Substitutions in a minibinder designed against the nitrite reductase small subunit NirD

A loop arginine lies at the centre of the binding site on bacterial NirD, the small subunit of nitrite reductase. Around it are nonpolar loop residues, strands bearing a tryptophan, and a short acidic stretch of helix. The binder is a helical protein of 73 residues. All structures and binding outcomes described here are computed, not measured.

Target sequence: MIQTIVPTQSNCETIQWISICTLEDIYPNTGVCAWVNGEQIAIFRVVGREDETNRNAINNNQVYAISNYDPFSQAYVLSRGLVGDRNGVLKVASPIYKQNFCLATGRCLDDETVSLPVFPVRVVDGQVEVGFASAA

Starting binder sequence: MEELRRELRELAEEVERRVESDAEAKAFYQDTQRPIVEAEELLDADDLERQIALLRQALADPRRFRLAFRVIR

Predicted complex (target, then binder):
Amino acid sequence: MIQTIVPTQSNCETIQWISICTLEDIYPNTGVCAWVNGEQIAIFRVVGREDETNRNAINNNQVYAISNYDPFSQAYVLSRGLVGDRNGVLKVASPIYKQNFCLATGRCLDDETVSLPVFPVRVVDGQVEVGFASAA
Amino acid sequence: MEELRRELRELAEEVERRVESDAEAKAFYQDTQRPIVEAEELLDADDLERQIALLRQALADPRRFRLAFRVIR
């Protein structure tokens, strides 16, 4: 499917970036949580494995932000889950019942009917920032 | 396994004591950490060791403690 959209929307949509912490505040391949702008957000730092030929590959840090709420345990615990991958799909396993959520999309890998909100996230000058749509 | 569960409980109680006078941090603890401690019988040894390590990291460093229970407005 190819969608072509004529841009007739107003330009009032903006993203407000809120600084949470430094990247180094998040241990590699773990997450932290924050209550920000009315949301409990889990923020994950994923670091690629250094190989023998690339000892200085520190630029392979990736950050992801998803809801901290695990609907299977009905608890806000995903930031304390186990980060890993399944066939190259980066995911977090809930610390309680172990369901897996894709970090990029929020989709549950174990139940296609379940999905979590995901949030814009970036690293600027070593700061991890989460984005929210600007409220009027 | 009982030794790891005891350690998890003791560390979580120390966190709870540190947040008792801060209503926002206490609420955050109740949402995020208490459910894991209450589910301790579902955790295997690797799970318990991981949760213990997370709590020790938070308790050892005031900046990490604040991040573990952070509210940003």
């Amino acid at each position: 499917m190819i969608q072509t959209i004529v841009p007739t929307q107003s330009n009032c949509e903006t993203i407000q970036w809120i600084s949470i912490c430094t990247l180094e505040d998040i241990y590699p391949n773990t997450g932290v949580c924050a209550w920000v702008n009315g949301e409990q957000i889990a923020i994950f730092r994923v670091v690629g494995r250094e190989d023998e030929t690339n000892r200085n590959a520190i630029n392979n840090n990736q950050v992801y932000a998803i809801s901290n709420y695990d609907p299977f345990s009905q608890a806000y615990v995903l930031s304390r889950g186990l980060v890993g991958d399944r066939n190259g799909v980066l995911k977090v396993a809930s610390p309680i019942y172990k369901q897996n959520f894709c970090l990029a999309t929020g989709r549950c890998l174990d139940d296609e009917t379940v999905s979590l909100p995901v949030f814009p996230v970036r690293v600027v000058d070593g700061q991890v920032e989460v984005g929210f749509a600007s409220a009027a | 396994m009982e030794e790891l569960r005891r350690e998890l409980r003791e560390l979580a109680e120390e966190v709870e004591r540190r947040v008792e006078s801060d209503a926002e941090a206490k609420a955050f603890y109740q949402d995020t950490q208490r459910p894991i401690v209450e589910a301790e019988e579902l955790l295997d040894a690797d799970d318990l060791e991981r949760q213990i390590a997370l709590l020790r990291q938070a308790l050892a460093d005031p900046r990490r403690f604040r991040l573990a229970f952070r509210v940003i407005r």

In the starting model, the binder's second and third helices surround that arginine, target R80. Its fourth helix faces target E24, D25 and Y27, and its C-terminal loop reaches target I20 and W35. Substitutions always refer to the binder. Each mutant is made from, and compared with, the best design so far, initially the starting sequence.

If A39P is made, binding to the target is likely to be much poorer. Binder A39, in the second helix, rests against target I96, whereas the proline mutant cannot be placed reliably on the target. Proline lacks a backbone amide hydrogen, so it probably distorts a helix that carries much of the interface. Alanine is kept.

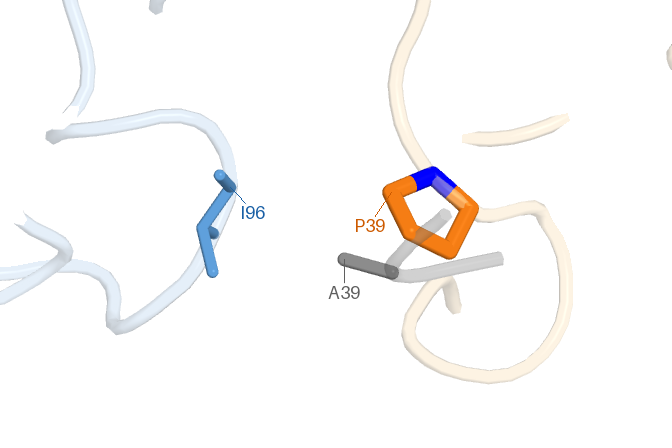
A39P near target I96, with the mutant laid onto the earlier design's pose; in the close-ups the old side chain is gray, the new one orange and target residues blue. These views use one predicted model apiece and draw its polar contacts as dashes; the text counts only contacts that most of the models share.

As a result of L42M/I72P, predicted affinity is neither gained nor lost. Methionine at binder position 42, in the second helix, meets target Y97 as leucine does, in keeping with their similar size and nonpolar character. In the C-terminal loop, proline gives up the contact of I72 with target I20, while binder R70 comes to lie against target W35. The loop may be compensating by shifting its contacts. Neither substitution is adopted.

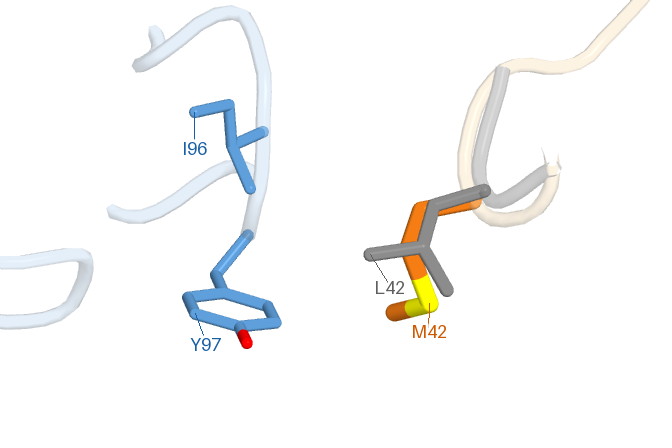
L42M with target I96 and Y97.

The binder with P35F is predicted to be a much weaker hit than the best design so far. Binder P35 sits in the second helix against target A75 and V77; with phenylalanine there, no dependable binding arrangement emerges. The compact proline ring may suit this surface better than a projecting aromatic ring, or may set the local shape of the helix. Proline stays.

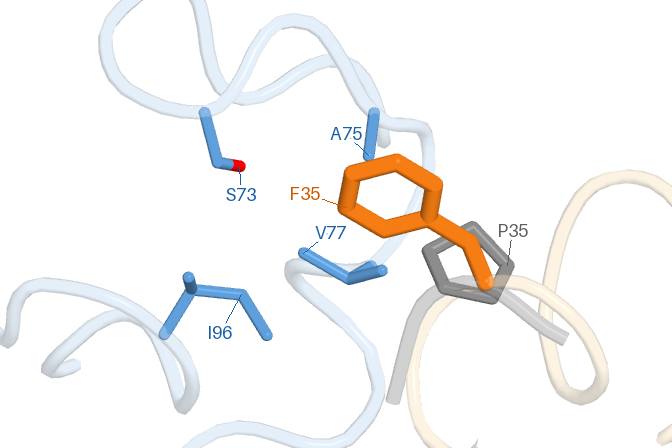
P35F with target S73, A75, V77 and I96.

There is reason to expect that P35Y/Q57I makes binding weaker. Tyrosine still touches target A75 and V77, isoleucine in the third helix takes over the contact of glutamine with target Y27, and binder L54 newly reaches target T30. These contacts do not explain the decline. An aromatic ring can evidently be modelled at position 35, though perhaps at a cost, and the two effects cannot be separated. The pair is discarded.

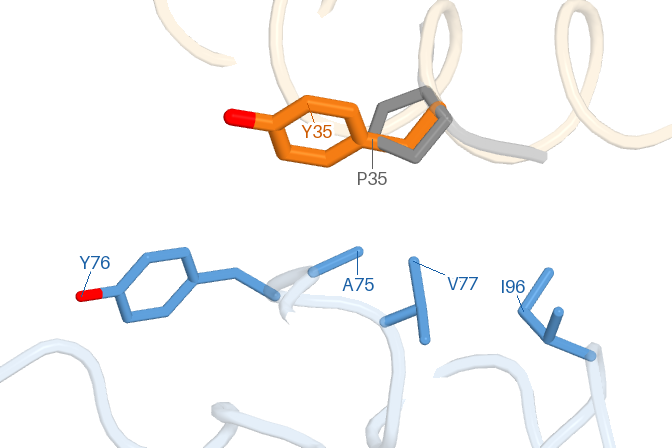
P35Y with target A75, Y76, V77 and I96.

On the matter of I72D, predicted binding is essentially unaffected. The loop isoleucine lies against target I20, whereas aspartate only grazes target W35; elsewhere, binder R50 gains contact with target G81. Together with the earlier proline mutant, this suggests that the starting design depends little on the isoleucine's nonpolar contact. The change is not carried forward.

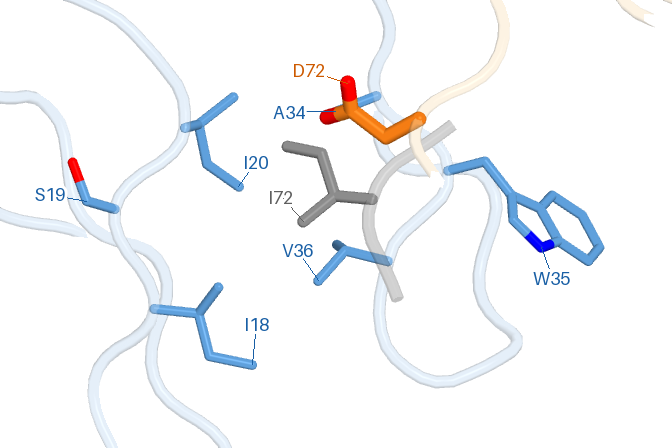
I72D with target I18, S19, I20, A34, W35 and V36.

In the I36L/R63K mutant, modelled recognition of the target is about equal to that of the best design so far. Leucine in the second helix keeps the contacts of isoleucine with target V77, R80 and P95 and adds target I96. Lysine in the fourth helix preserves the salt bridge of arginine to target D25. Each replacement retains the original chemistry, which plausibly accounts for the tolerance. The starting sequence remains in place.

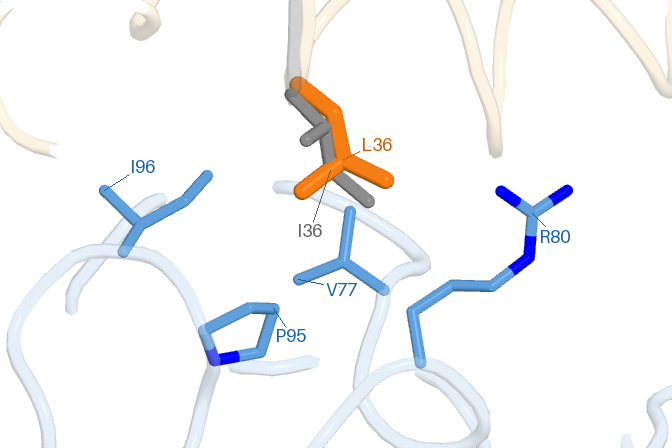
I36L with target V77, R80, P95 and I96.

If P35Y/V71Y is made, binding is likely to be much poorer. Binder P35 originally meets target A75 and V77, and loop residue V71 meets target W35, but the double mutant has no well-defined position on the target. Every mutant with an aromatic residue at 35 has fared worse, which casts suspicion on that site. The added bulk at 71 may also contribute, and both substitutions are dropped.

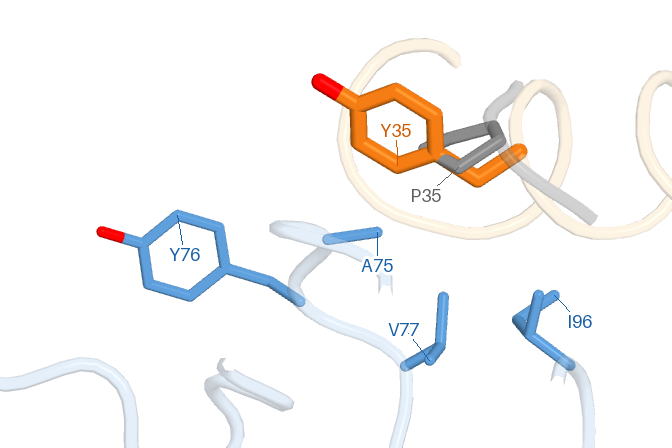
P35Y with target A75, Y76, V77 and I96.

As a result of L67I, predicted affinity is gained. Leucine in the binder's fourth helix contacts target C21 and D25; isoleucine keeps D25 and exchanges C21 for target V32. The two side chains have the same volume, but isoleucine branches closer to the backbone, which may fit the neighbouring valine better. This mutant becomes the best design so far.

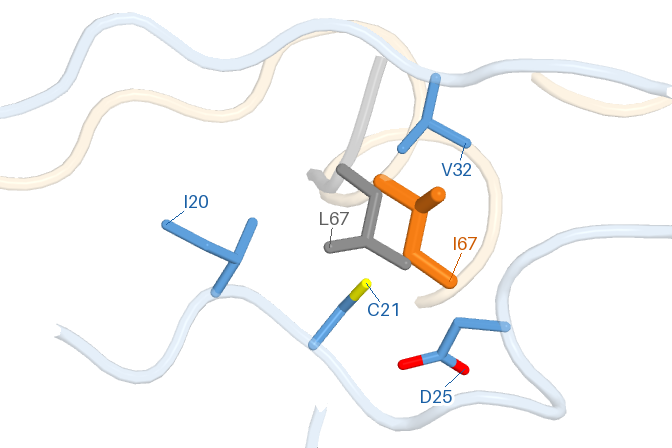
L67I with target I20, C21, D25 and V32.

The binder with T32S/V71I is a weaker predicted hit than the L67I design. Binder T32, in the second helix, nestles against target C33 and Y76, while serine only brushes target Y76, V77 and R80. In the loop, isoleucine makes just a marginal contact with target W35 despite being larger than valine. Losing the threonine methyl group could loosen the fit, but either substitution may be responsible. Neither is retained.

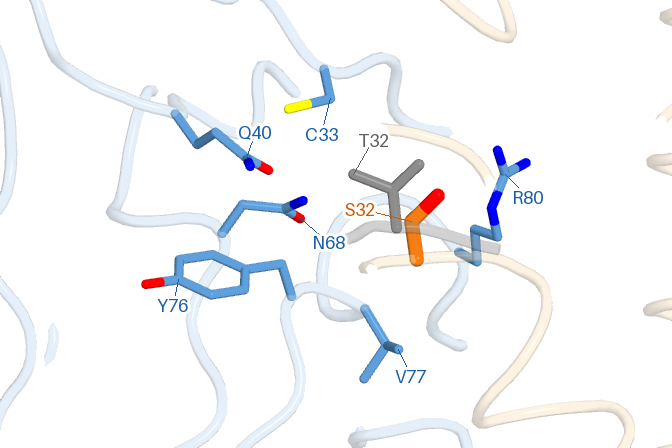
T32S with target C33, Q40, N68, Y76, V77 and R80.

There is reason to expect that F28M/I72Y makes binding much stronger. Methionine in the second helix covers the same target residues as phenylalanine: C33, A34 and W35. In the L67I design, binder I72 touches target I20 and V36 and shares a backbone hydrogen bond with target W35; tyrosine instead lies against W35. Further away, binder I36 gains target I96, and binder R50 both contacts target G81 and hydrogen bonds to its backbone. A flexible methionine may let the helix settle more closely, and tyrosine offers an aromatic partner for the tryptophan, but neither is tested alone. Both join L67I in the best design so far.

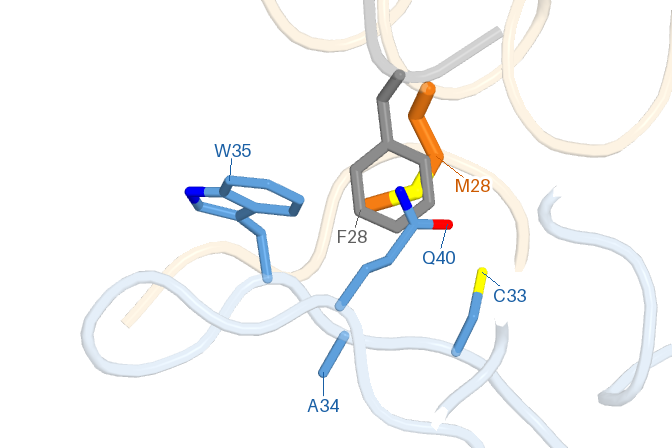
F28M with target C33, A34, W35 and Q40.

On the matter of T32S/R50Q, predicted binding suffers greatly. Binder T32 now touches target Y76 and hydrogen bonds to target R80, whereas serine makes only glancing contacts. Binder R50, in the third helix, hydrogen bonds to the backbone of target R80 and G81 and lies along G81 and L82; glutamine scarcely reaches the latter two. The binder also loses the contacts of I36 with target I96, Y72 with target W35, and the A68 backbone with target R80. New contacts with target T30 and C21 evidently do not make up for this. Both side chains become shorter, which probably loosens the hold around R80, and the pair is rejected.

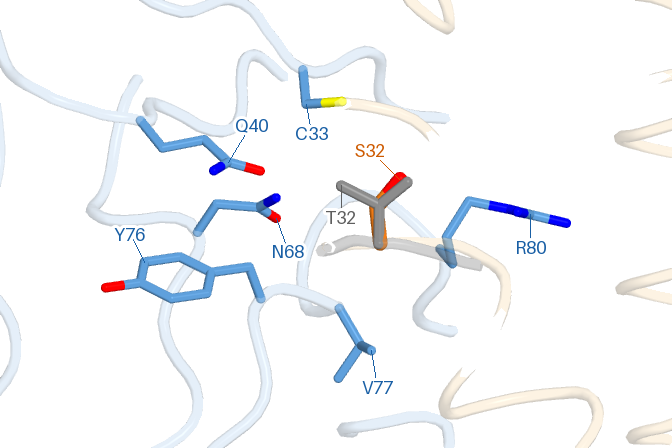
T32S with target C33, Q40, N68, Y76, V77 and R80.

In the R64H mutant, predicted recognition is far poorer than in the best design so far. Binder R64, in the fourth helix, forms a salt bridge with target D25, hydrogen bonds to its backbone and lies against target Y27. Histidine keeps only Y27, and the binder's contacts through I36 and Y72 with target I96 and W35 also disappear. Being shorter and mostly uncharged, histidine is presumably a poor partner for the aspartate. Arginine is kept.

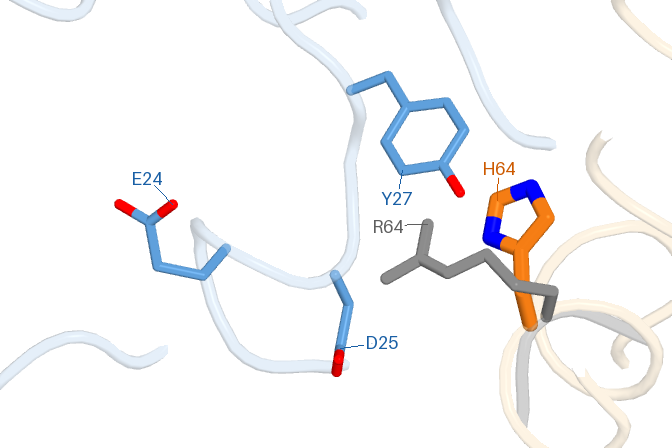
R64H with target E24, D25 and Y27.

If T32S/I36V is made, binding is likely to be much poorer. Serine again trades the threonine's hydrogen bond to target R80 for faint contacts. Valine retains target V77, R80 and P95 but falls short of target I96. Binder M28 gains target Q40, while binder R50 and Y72 lose their close contacts with target G81 and W35, respectively. Each substitution removes a carbon from the second helix's binding face and may leave it underfilled. All mutants containing T32S fare worse, but it never appears alone, so its share is uncertain. Both are set aside.

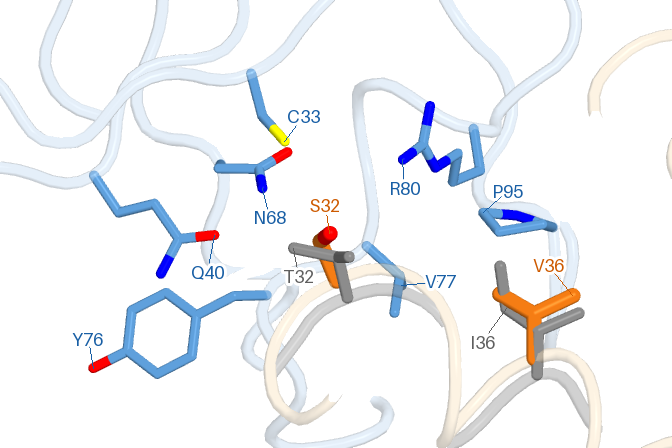
I36V and T32S with target C33, Q40, N68, Y76, V77, R80 and P95.

As a result of A68E, much predicted affinity is lost. Binder A68, in the fourth helix, accepts a hydrogen bond from target R80 through its backbone. Glutamate instead forms a salt bridge with R80 and touches target V32. However, binder M28 loses target A34, binder R50 no longer rests on target G81, and binder R64 loses its hydrogen bond to the target D25 backbone. The larger side chain probably pushes its neighbours out of register, outweighing the new charge pair. Alanine stays.

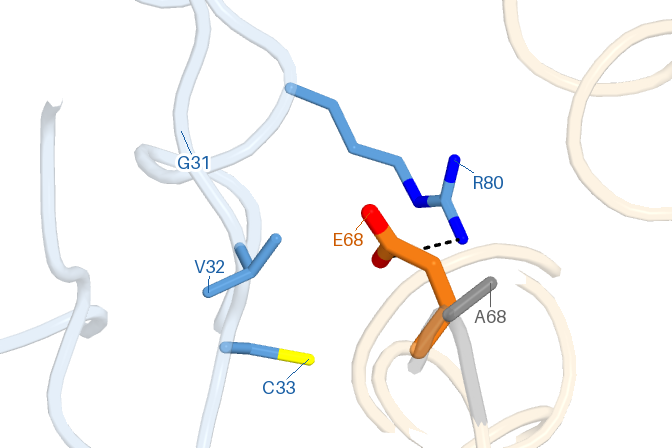
A68E with target G31, V32, C33 and R80.

The binder with D47V is predicted to be a hit comparable to the best design so far. Binder D47, in the third helix, forms a salt bridge with target K98; valine instead settles against target L82 and P95. Binder Q51 gains contact with target R80, while binder I36 loses target I96 and binder R50 loses its bond to the R80 backbone and its close fit to G81. The new nonpolar contacts may roughly offset these losses. With no clear advantage, valine is not adopted.

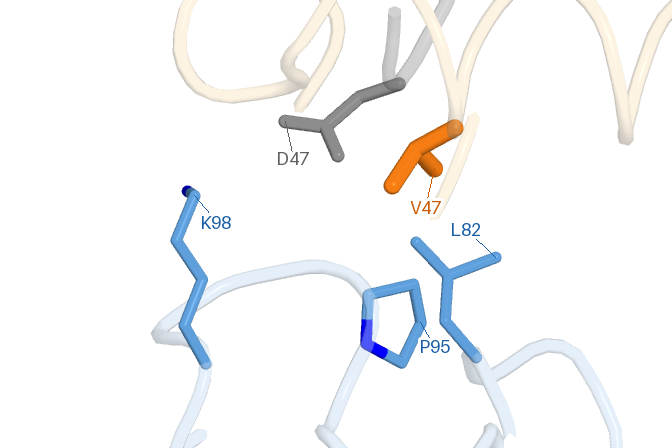
D47V with target L82, P95 and K98.

There is reason to expect that R50Q alone makes binding much weaker. Glutamine keeps target L82 but forms neither of the arginine's hydrogen bonds to the target R80 and G81 backbone. Binder T32 gains target C33, and binder Y72 loses target W35. The long arginine side chain, with its array of hydrogen bond donors, seems better able to reach the loop's carbonyl groups. This substitution could by itself account for the T32S/R50Q result, and it is not kept.

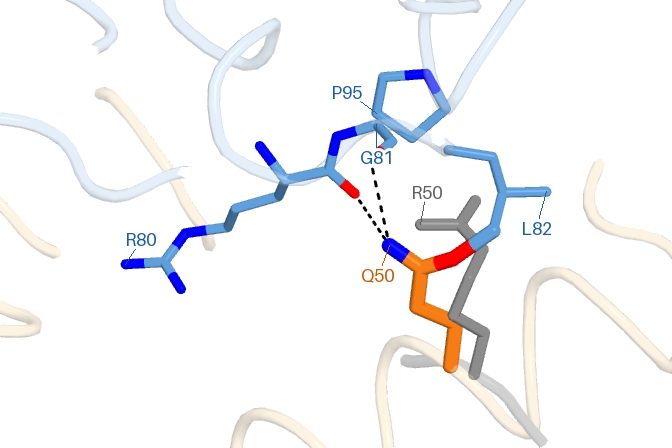
R50Q with target R80, G81, L82 and P95.

On the matter of D47Y, predicted binding suffers. Tyrosine gives up the salt bridge with target K98, hydrogen bonds to the target R80 backbone and spreads over target R80, L82 and P95. Binder I36 and R50 lose the same contacts as in D47V. Because valine is tolerated, those losses and the missing salt bridge are unlikely to be the whole explanation; the bulky ring may crowd the loop where R50 binds. Aspartate remains.

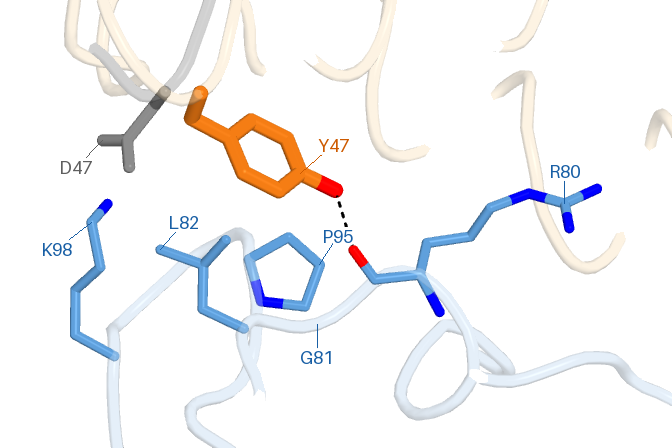
D47Y with target R80, G81, L82, P95 and K98.

In the R64K mutant, modelled recognition is poorer than in the best design so far. Lysine retains contact with target D25 and Y27 and hydrogen bonds to the backbone of target E24 and D25, but lacks the arginine's salt bridge. Binder R63 moves against D25, while binder I36, A68 and Y72 lose their links to target I96, R80 and W35, respectively. The decline is smaller than with histidine, suggesting that length and positive charge help but that arginine's guanidinium group fits best. Lysine is not adopted.

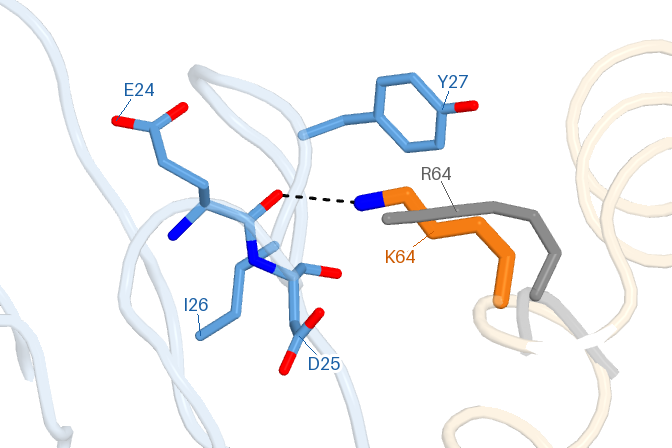
R64K with target E24, D25, I26 and Y27.

The best design overall carries F28M/L67I/I72Y. It has a confidently modelled interface and is predicted to bind much better than the starting design.

Final binder sequence: MEELRRELRELAEEVERRVESDAEAKAMYQDTQRPIVEAEELLDADDLERQIALLRQALADPRRFRIAFRVYR

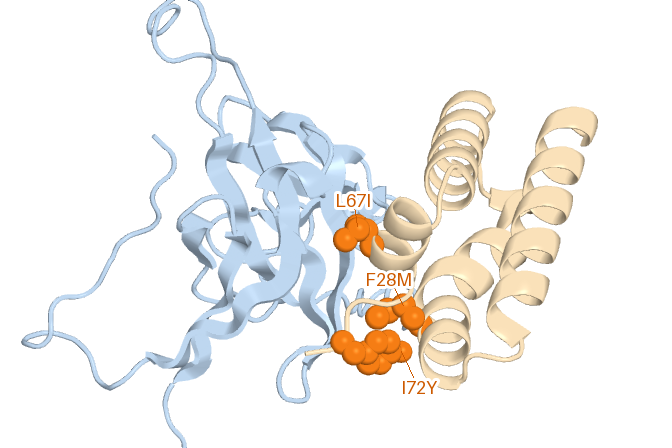
The whole final complex, with the target in pale blue, the binder in pale orange and the side chains that differ from the start as orange spheres.

The predictions favor a binder that encloses target R80 and its loop with hydrogen bonds. Arginine at binder position 50 reaches the loop backbone, supported by T32, Q33, Q51 and a small alanine at 68. Arginine is also preferred at 64, facing target D25 and Y27, whereas lysine appears acceptable at 63. The nonpolar target surface from A75 and V77 to P95, I96 and Y97 is suited by proline at binder position 35, isoleucine or leucine at 36, alanine at 39, and leucine or methionine at 42. Along the target strand from V32 to W35, the favored residues are isoleucine at 67 and, as a pair, methionine at 28 and tyrosine at 72. Position 47 accepts either aspartate or valine.

The predictions disfavor proline at binder position 39, aromatic rings at 35 or 47, glutamate at 68, and the tested replacements for the arginines at 50 and 64. Smaller side chains at 32 and 36 also look unfavorable, although they are tested only in combinations. A new salt bridge or hydrogen bond is not expected to help if it displaces the contacts around it.